Substitutions in a minibinder against an Ilumatobacter pyridoxamine 5'-phosphate oxidase family protein

Target sequence: MTTDPSRPLPELMKGGTTLMVATRSADGEVDSRPLTVADVSGSTIRILIDTTADWARQLTDGDWTHVTLCDTRSNDFASLTGTFTTTTDPAEIDELWNPFAGAYFDDGRESVGIAVMDIAPERGEYWDSPSGRIGSLISLVKAKLGDGEDSGEHGDVSV

Starting binder, 88 residues: SLEEKLKKVYDLIKNPEDRKFFLDLLAFGLKNGIDSPKMMAAVRRYFKKRGRNNEELIKAIEEFLEEFEGVEDPEEMMKAIEELKKEQ

Here is the predicted structure of the unmutated complex.
Amino acid sequence: MTTDPSRPLPELMKGGTTLMVATRSADGEVDSRPLTVADVSGSTIRILIDTTADWARQLTDGDWTHVTLCDTRSNDFASLTGTFTTTTDPAEIDELWNPFAGAYFDDGRESVGIAVMDIAPERGEYWDSPSGRIGSLISLVKAKLGDGEDSGEHGDVSV
Amino acid sequence: SLEEKLKKVYDLIKNPEDRKFFLDLLAFGLKNGIDSPKMMAAVRRYFKKRGRNNEELIKAIEEFLEEFEGVEDPEEMMKAIEELKKEQ
């Protein structure tokens, strides 16, 4: 029919995508680090993390997070704000295990501190070029509306 | 062919677990998108942590991954990967 400026989250990122993930420390400062997406399930970004890392020692379920996608090879960019939860459920870790995790964690699956960080974006914007070339800046996906109406030439990330 | 080059690198990797890592990494890239610099960073970390990062092997993998990013027939490459997995 007409082009829909909304894009579902799985169209923006997938397993293997590198994101800058920002969190707040106990003193209120925002810090970010690169993390690799393990999977995108509906509107949830799932990442395997090392809870022994300094940034991850103070994570509290429900806290604020911000996610940046910057892929200059495909000319895809996104800025997403939301919250996260964590789990250490072995079945979920096994489900998400992949070769990048195998390379990252020193003792592989037996490593101490493996957890799943589930990020639930609540709002965001994206920019892309359909051809992967430098082109017109594109817009917003309407995450909360989910229908693309009145987004015009741009939309919010769909969640 | 790229499949012949894959076999040559596979043969250089002696350890069965390392072969599995390598083949799984290639299959993951075919399914999710090939990013040879990111894949090579994973290879370097994997082999270094296990003490099997000899220079000849790492260079061979790097040269393969540069060509792998330009693979013209991903389905044929996936078939080649799956055949090597069966030999394990």
């Amino acid at each position: 029919m007409t082009t829909d400026p909304s894009r579902p989250l799985p169209e923006l990122m997938k397993g293997g995508t590198t994101l800058m993930v920002a969190t707040r420390s106990a003193d209120g400062e925002v810090d970010s680090r690169p993390l690799t997406v393990a999977d995108v399930s509906g509107s949830t970004i799932r990442i395997l993390i090392d809870t022994t890392a300094d940034w991850a020692r103070q994570l509290t379920d429900g806290d604020w997070t911000h996610v940046t996608l910057c892929d200059t090879r495909s000319n895809d960019f996104a800025s997403l704000t939301g919250t996260f939860t964590t789990t250490t459920d072995p079945a979920e870790i096994d489900e998400l295990w992949n070769p990048f995790a195998g390379a990252y964690f020193d003792d592989g699956r037996e490593s101490v501190g493996i957890a799943v960080m589930d990020i639930a974006p609540e709002r965001g914007e994206y920019w892309d070029s359909p051809s992967g070339r430098i082109g017109s800046l594109i817009s917003l996906v309407k995450a909360k509306l989910g229908d693309g109406e009145d987004s015009g030439e741009h939309g919010d990330v769909s969640v | 062919s790229l499949e012949e080059k894959l076999k040559k690198v596979y043969d250089l990797i002696k350890n069965p677990e390392d072969r599995k890592f390598f083949l799984d990494l290639l299959a993951f890239g075919l399914k999710n998108g090939i990013d040879s610099p990111k894949m090579m960073a994973a290879v370097r970390r994997y082999f270094k942590k296990r003490g099997r990062n000899n220079e000849e092997l790492i260079k061979a993998i790097e040269e393969f991954l540069e060509e792998f990013e330009g693979v013209e027939d991903p389905e044929e490459m996936m078939k080649a990967i799956e055949e090597l997995k069966k030999e394990q």

The site on this oxidase family protein includes a largely nonpolar helical patch (P99, F100, G102, A103 and Y104), strand residues G16, T18 and T36, and loops carrying the charged K14, R73 and D106. The binder meets it mainly through helices 2 and 3. All structures and binding effects described here are computed, not measured. Each trial modifies the reference, meaning the best design so far, and is compared with it.

1. The variant with P to E at position 37 is predicted to be less able to bind the target. The proline, in helix 3, grazes target R73, while the glutamate finds no lasting partner. Binder D35 and E69 already pair with that arginine, so a third acid may simply crowd negative charge. The starting design remains the reference.

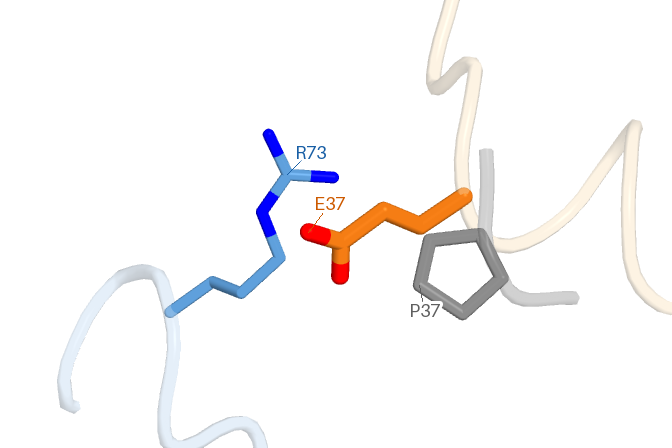
P to E at position 37, with the old side chain gray, the new one orange and target R73 blue. Each close-up shows one of several predicted models, with close polar atoms joined by dashes; some don't hold up in repeat predictions, and the text doesn't count them.

2. For L to M at position 25 with R to K at position 50, the computed call on binding is unfavorable. In helix 2, methionine lies against target P99 and F100 as leucine does. In helix 3, lysine loses the arginine's faint contact with target G102. Either substitution could be responsible, and neither is kept.

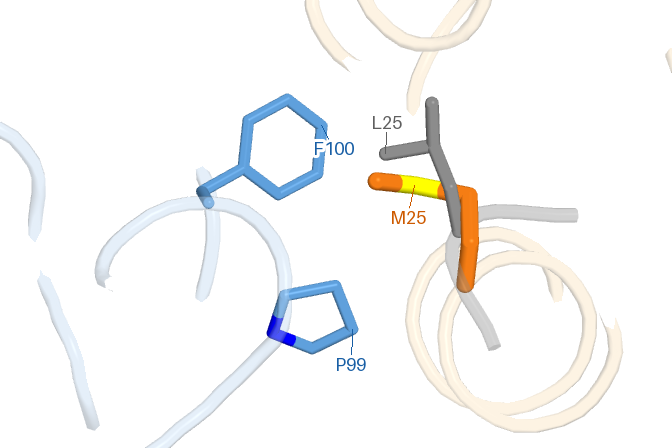
L to M at position 25, with target P99 and F100.

3. The expected effect of K to M at position 85 is to leave binding about as it is. Neither side chain engages the target from this spot in helix 5, and the reference stands.

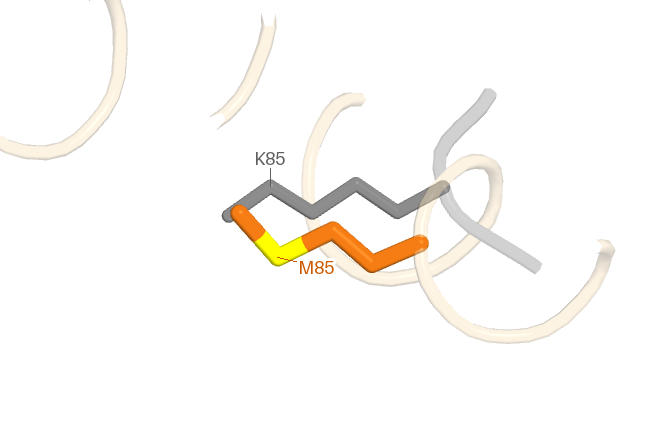
K to M at position 85, with no target residue near enough to draw.

4. With D to P at position 35 and K to L at position 85, predicted affinity rises. The loop aspartate's salt bridge to target R73 gives way to proline packing, and neighboring binder I34 gains contacts with target G16 and F100. Proline restricts the backbone and may settle the loop against the site. Position 85 still makes no steady contact, so the loop is the likelier cause, though it is not tested alone. Both substitutions enter the reference.

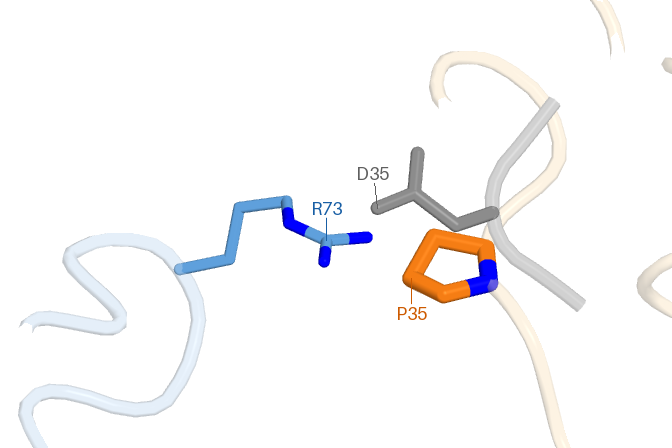
D to P at position 35, with target R73.

5. The variant with N to K at position 32 is modelled to bind far less tightly than the reference. The helix 2 asparagine makes a backbone hydrogen bond to target K14 and rests on target G15. Lysine only brushes target K14, perhaps because like charges repel, and binder F21, F28 and R45 also lose contacts. It is dropped.

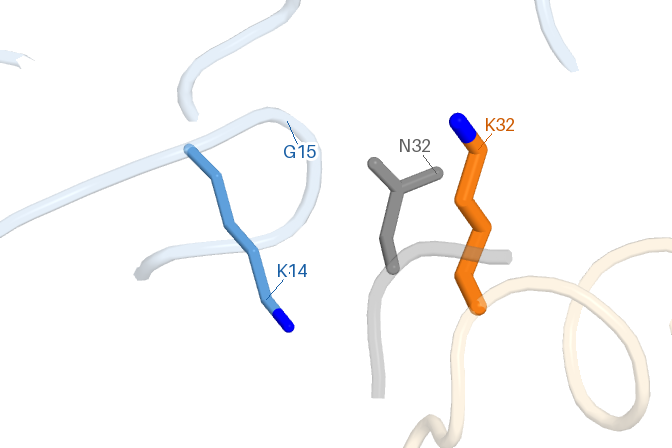
N to K at position 32, with target K14 and G15.

6. P to T at position 35 with R to D at position 45 is predicted to leave the binder much less able to bind. Threonine loses the packing against target R73. The helix 3 arginine lies on target A103 and Y104, hydrogen bonds to their backbone and pairs with target D106. Aspartate hardly reaches target A103 and may be repelled by target D106. Neither is kept.

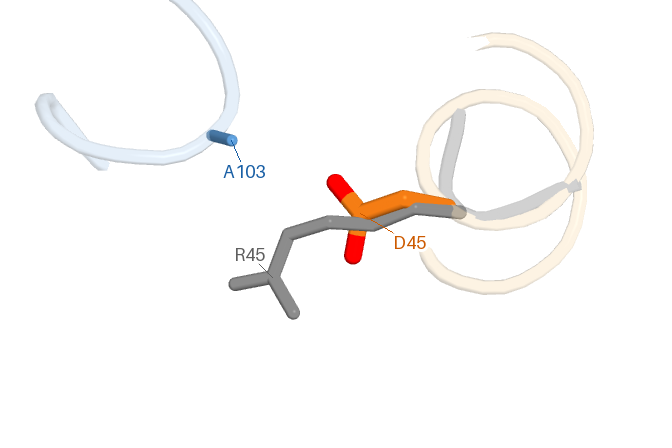
R to D at position 45, with target A103 and the old binder laid onto the new pose.

7. For F to W at position 21, the computed call is favorable. Tryptophan preserves the helix 2 packing against target P99 and A103 and adds a hydrogen bond to the backbone of target P99. Its ring NH, a donor that phenylalanine lacks, plausibly explains the gain. This variant becomes the reference.

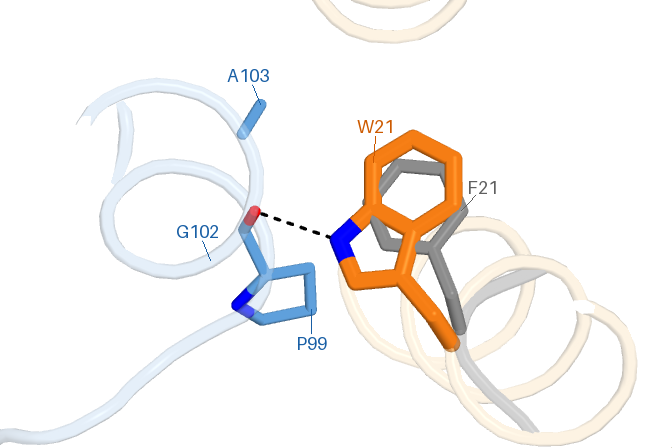
F to W at position 21, with target P99, G102 and A103.

8. The expected effect of I to M at position 34 with R to K at position 50 is to weaken binding greatly. Methionine keeps the loop's contacts with target G16 and F100. Lysine loses the hydrogen bond that arginine now makes to the backbone of target G102. That is the visible loss, although methionine's flexibility may also carry a cost. The reference stands.

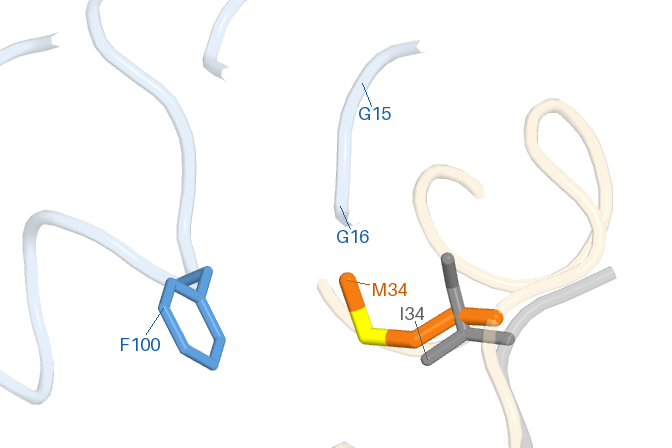
I to M at position 34, with target G15, G16 and F100.

9. With L to V at position 25, predicted affinity falls sharply. Leucine spans target P99 and F100, whereas valine reaches only the proline. Binder W21 also loses its packing against target P99, suggesting that the shorter, branched side chain unsettles its neighbors. Leucine stays.

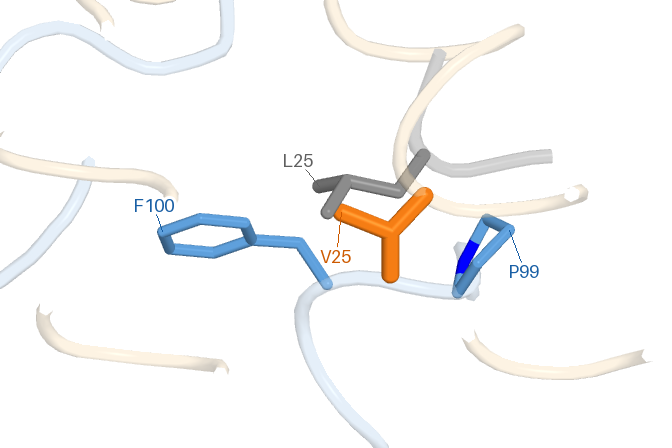
L to V at position 25, with target P99 and F100.

10. The variant with K to F at position 38 and K to G at position 48 is modelled to bind far less tightly. Binder K38, in helix 3, hydrogen bonds to target T18 and T36 while lying against target G16 and F100. Phenylalanine cannot make those bonds and contacts only target T18. Position 48 has no steady target contact, but glycine may loosen the helix. Both are dropped.

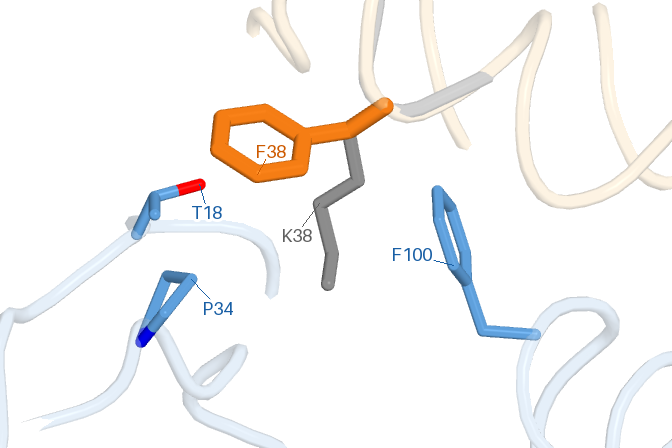
K to F at position 38, with target T18, P34 and F100 and the old binder laid onto the new pose.

11. I to V at position 34 with P to E at position 37 is predicted to leave the binder better able to bind. Valine keeps target F100 but releases target G16, and glutamate forms a salt bridge with target R73. The same glutamate is unfavorable in trial 1, so context appears to matter: the removal of binder D35, the smaller valine, or both may let it reach the arginine. Both substitutions enter the reference.

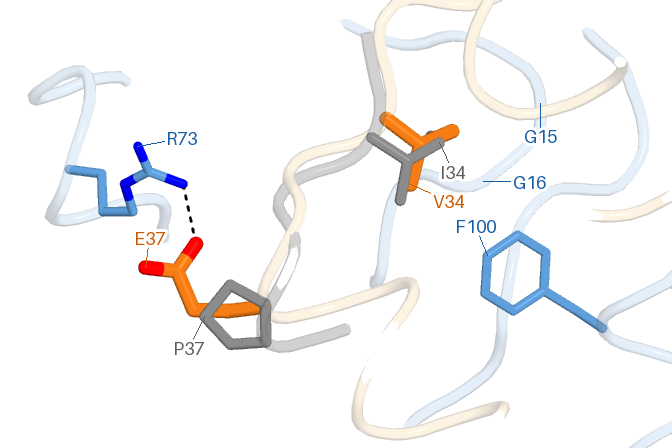
I to V at position 34 and P to E at position 37, with target G15, G16, R73 and F100.

12. For D to I at position 24 with A to R at position 42, the computed call is strongly unfavorable. In the reference, the helix 2 aspartate skims target P99 and the helix 3 alanine sits against target F100. The variant cannot be placed reliably, so its contacts are unknown, though arginine may be too bulky for the alanine's space. Neither is kept.

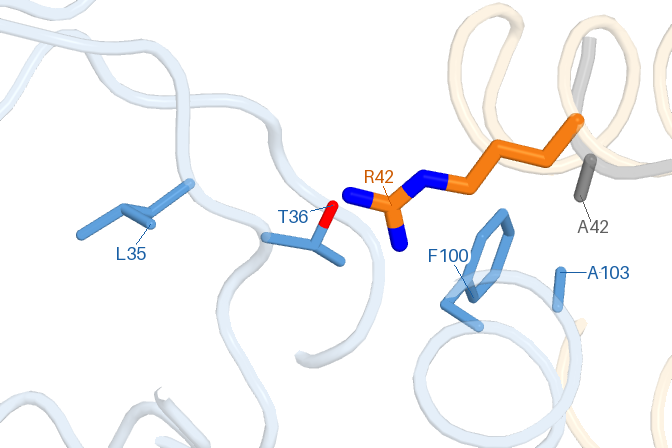
A to R at position 42, with target L35, T36, F100 and A103 and the variant laid onto the earlier design's pose.

13. The expected effect of W to S at position 21 is much weaker binding. Serine only grazes target P99, giving up the hydrogen bond and the packing against target P99 and A103. It is probably too small to cover this surface, and tryptophan stays.

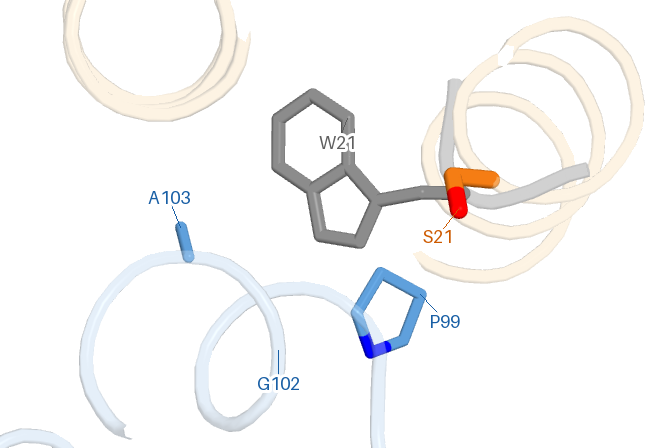
W to S at position 21, with target P99, G102 and A103.

14. With K to D at position 38 and K to G at position 48, predicted affinity drops steeply. Aspartate loses the bonds to target T18 and T36 and scarcely meets target F100. As in trial 10, the accompanying glycine prevents assigning the whole loss to position 38. The reference stands.

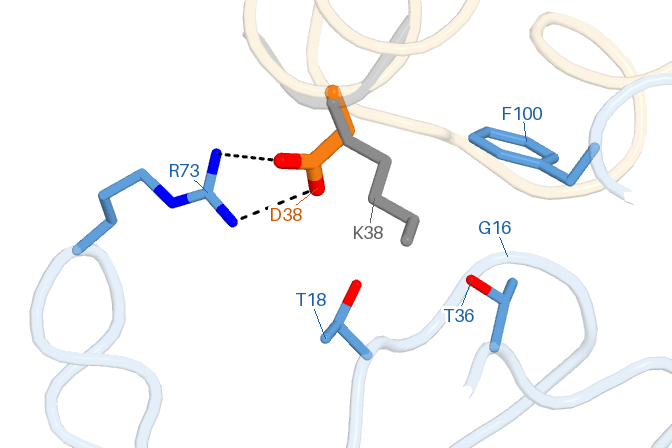
K to D at position 38, with target G16, T18, T36, R73 and F100.

15. The variant with R to E at position 45 and Y to S at position 46 is modelled to bind far less tightly. Glutamate loses the arginine's hydrogen bond to the backbone of target A103 and its packing against target Y104. Serine still touches target A103, but binder R50 no longer bonds to target G102. Helix 3 seems to lose its hold on the target backbone, and both are dropped.

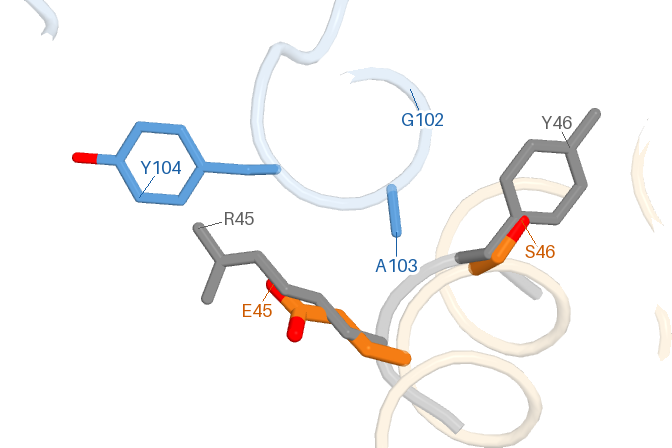
R to E at position 45 and Y to S at position 46, with target G102, A103 and Y104.

16. P to I at position 35 with Y to E at position 46 is predicted to leave the binder much less able to bind. Isoleucine makes fuller contact with target R73 than proline now does. Glutamate, however, only skims target G102 and A103 where tyrosine rests on the alanine, and binder K49 loses its salt bridge to target D106. An acid may suit this nonpolar patch poorly. Neither is kept.

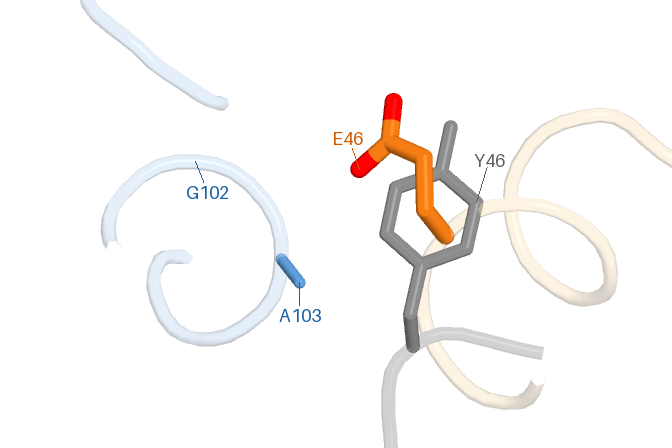
Y to E at position 46, with target G102 and A103.

17. For N to D at position 32 with R to S at position 50, the computed call is strongly unfavorable. Aspartate loses the contact with target G15, and serine, presumably too short, loses the bond to the backbone of target G102. Their shares cannot be separated, and the reference stands.

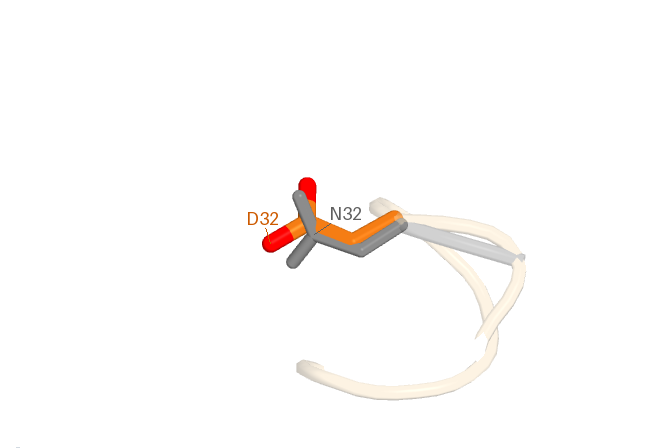
N to D at position 32, with the old binder laid onto the new pose and no target residue near enough to draw.

18. The expected effect of E to L at position 87 is to leave binding about the same. Neither residue holds a target contact from helix 5, and the substitution is not carried forward.

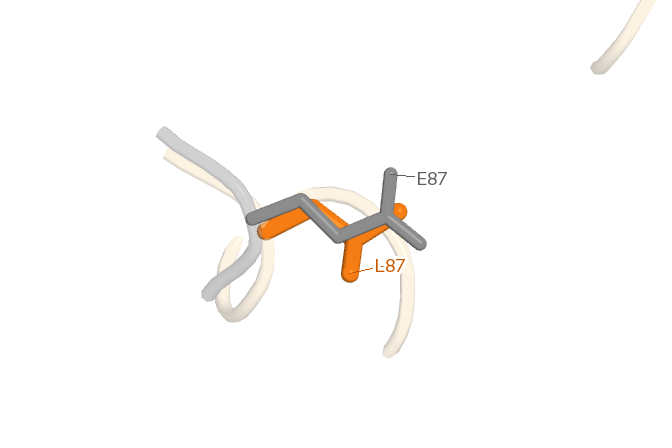
E to L at position 87, with no target residue near enough to draw.

The best design is the reference from trial 11, which differs from the start by W21, V34, P35, E37 and L85. It is predicted to bind far better than the start, with a confidently modelled interface.

Final binder: SLEEKLKKVYDLIKNPEDRKWFLDLLAFGLKNGVPSEKMMAAVRRYFKKRGRNNEELIKAIEEFLEEFEGVEDPEEMMKAIEELLKEQ

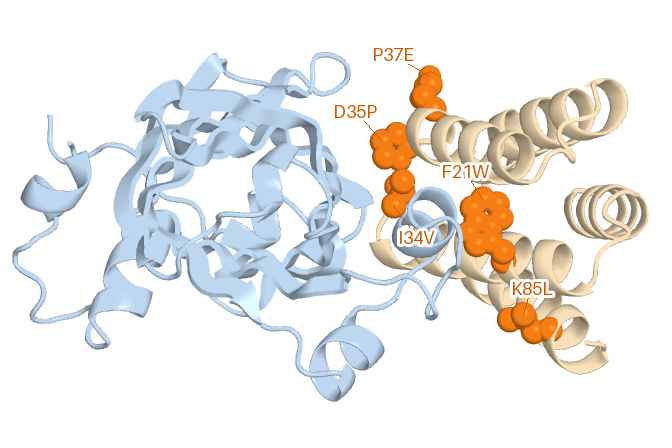
The final complex, with the target pale blue, the binder pale orange and side chains that differ from the start as orange spheres.

The predictions favor a nonpolar face over target P99 and F100. On the binder, this means a large aromatic with a hydrogen bond donor at position 21, leucine at 25, a branched aliphatic residue at 34 and probably a small one at 42. Binder F28 also contacts this area broadly but is never varied. Proline at 35 and glutamate at 37 are each favored as part of a paired substitution, with the glutamate joining binder E69 at target R73.

Around that face, the predictions favor long, basic side chains on helix 3: binder K38 for target T18 and T36, binder R45 and R50 for the backbone of target A103 and G102, and the unvaried binder K49 for target D106. They also support keeping binder N32 and Y46. They disfavor shortening the side chain at 21 or 25 and placing lysine at 32. On the evidence of paired substitutions only, they also disfavor acids at 32, 38, 45 or 46, phenylalanine at 38, arginine at 42, glycine at 48 and loss of arginine at 50. Single substitutions at 85 and 87 make little predicted difference.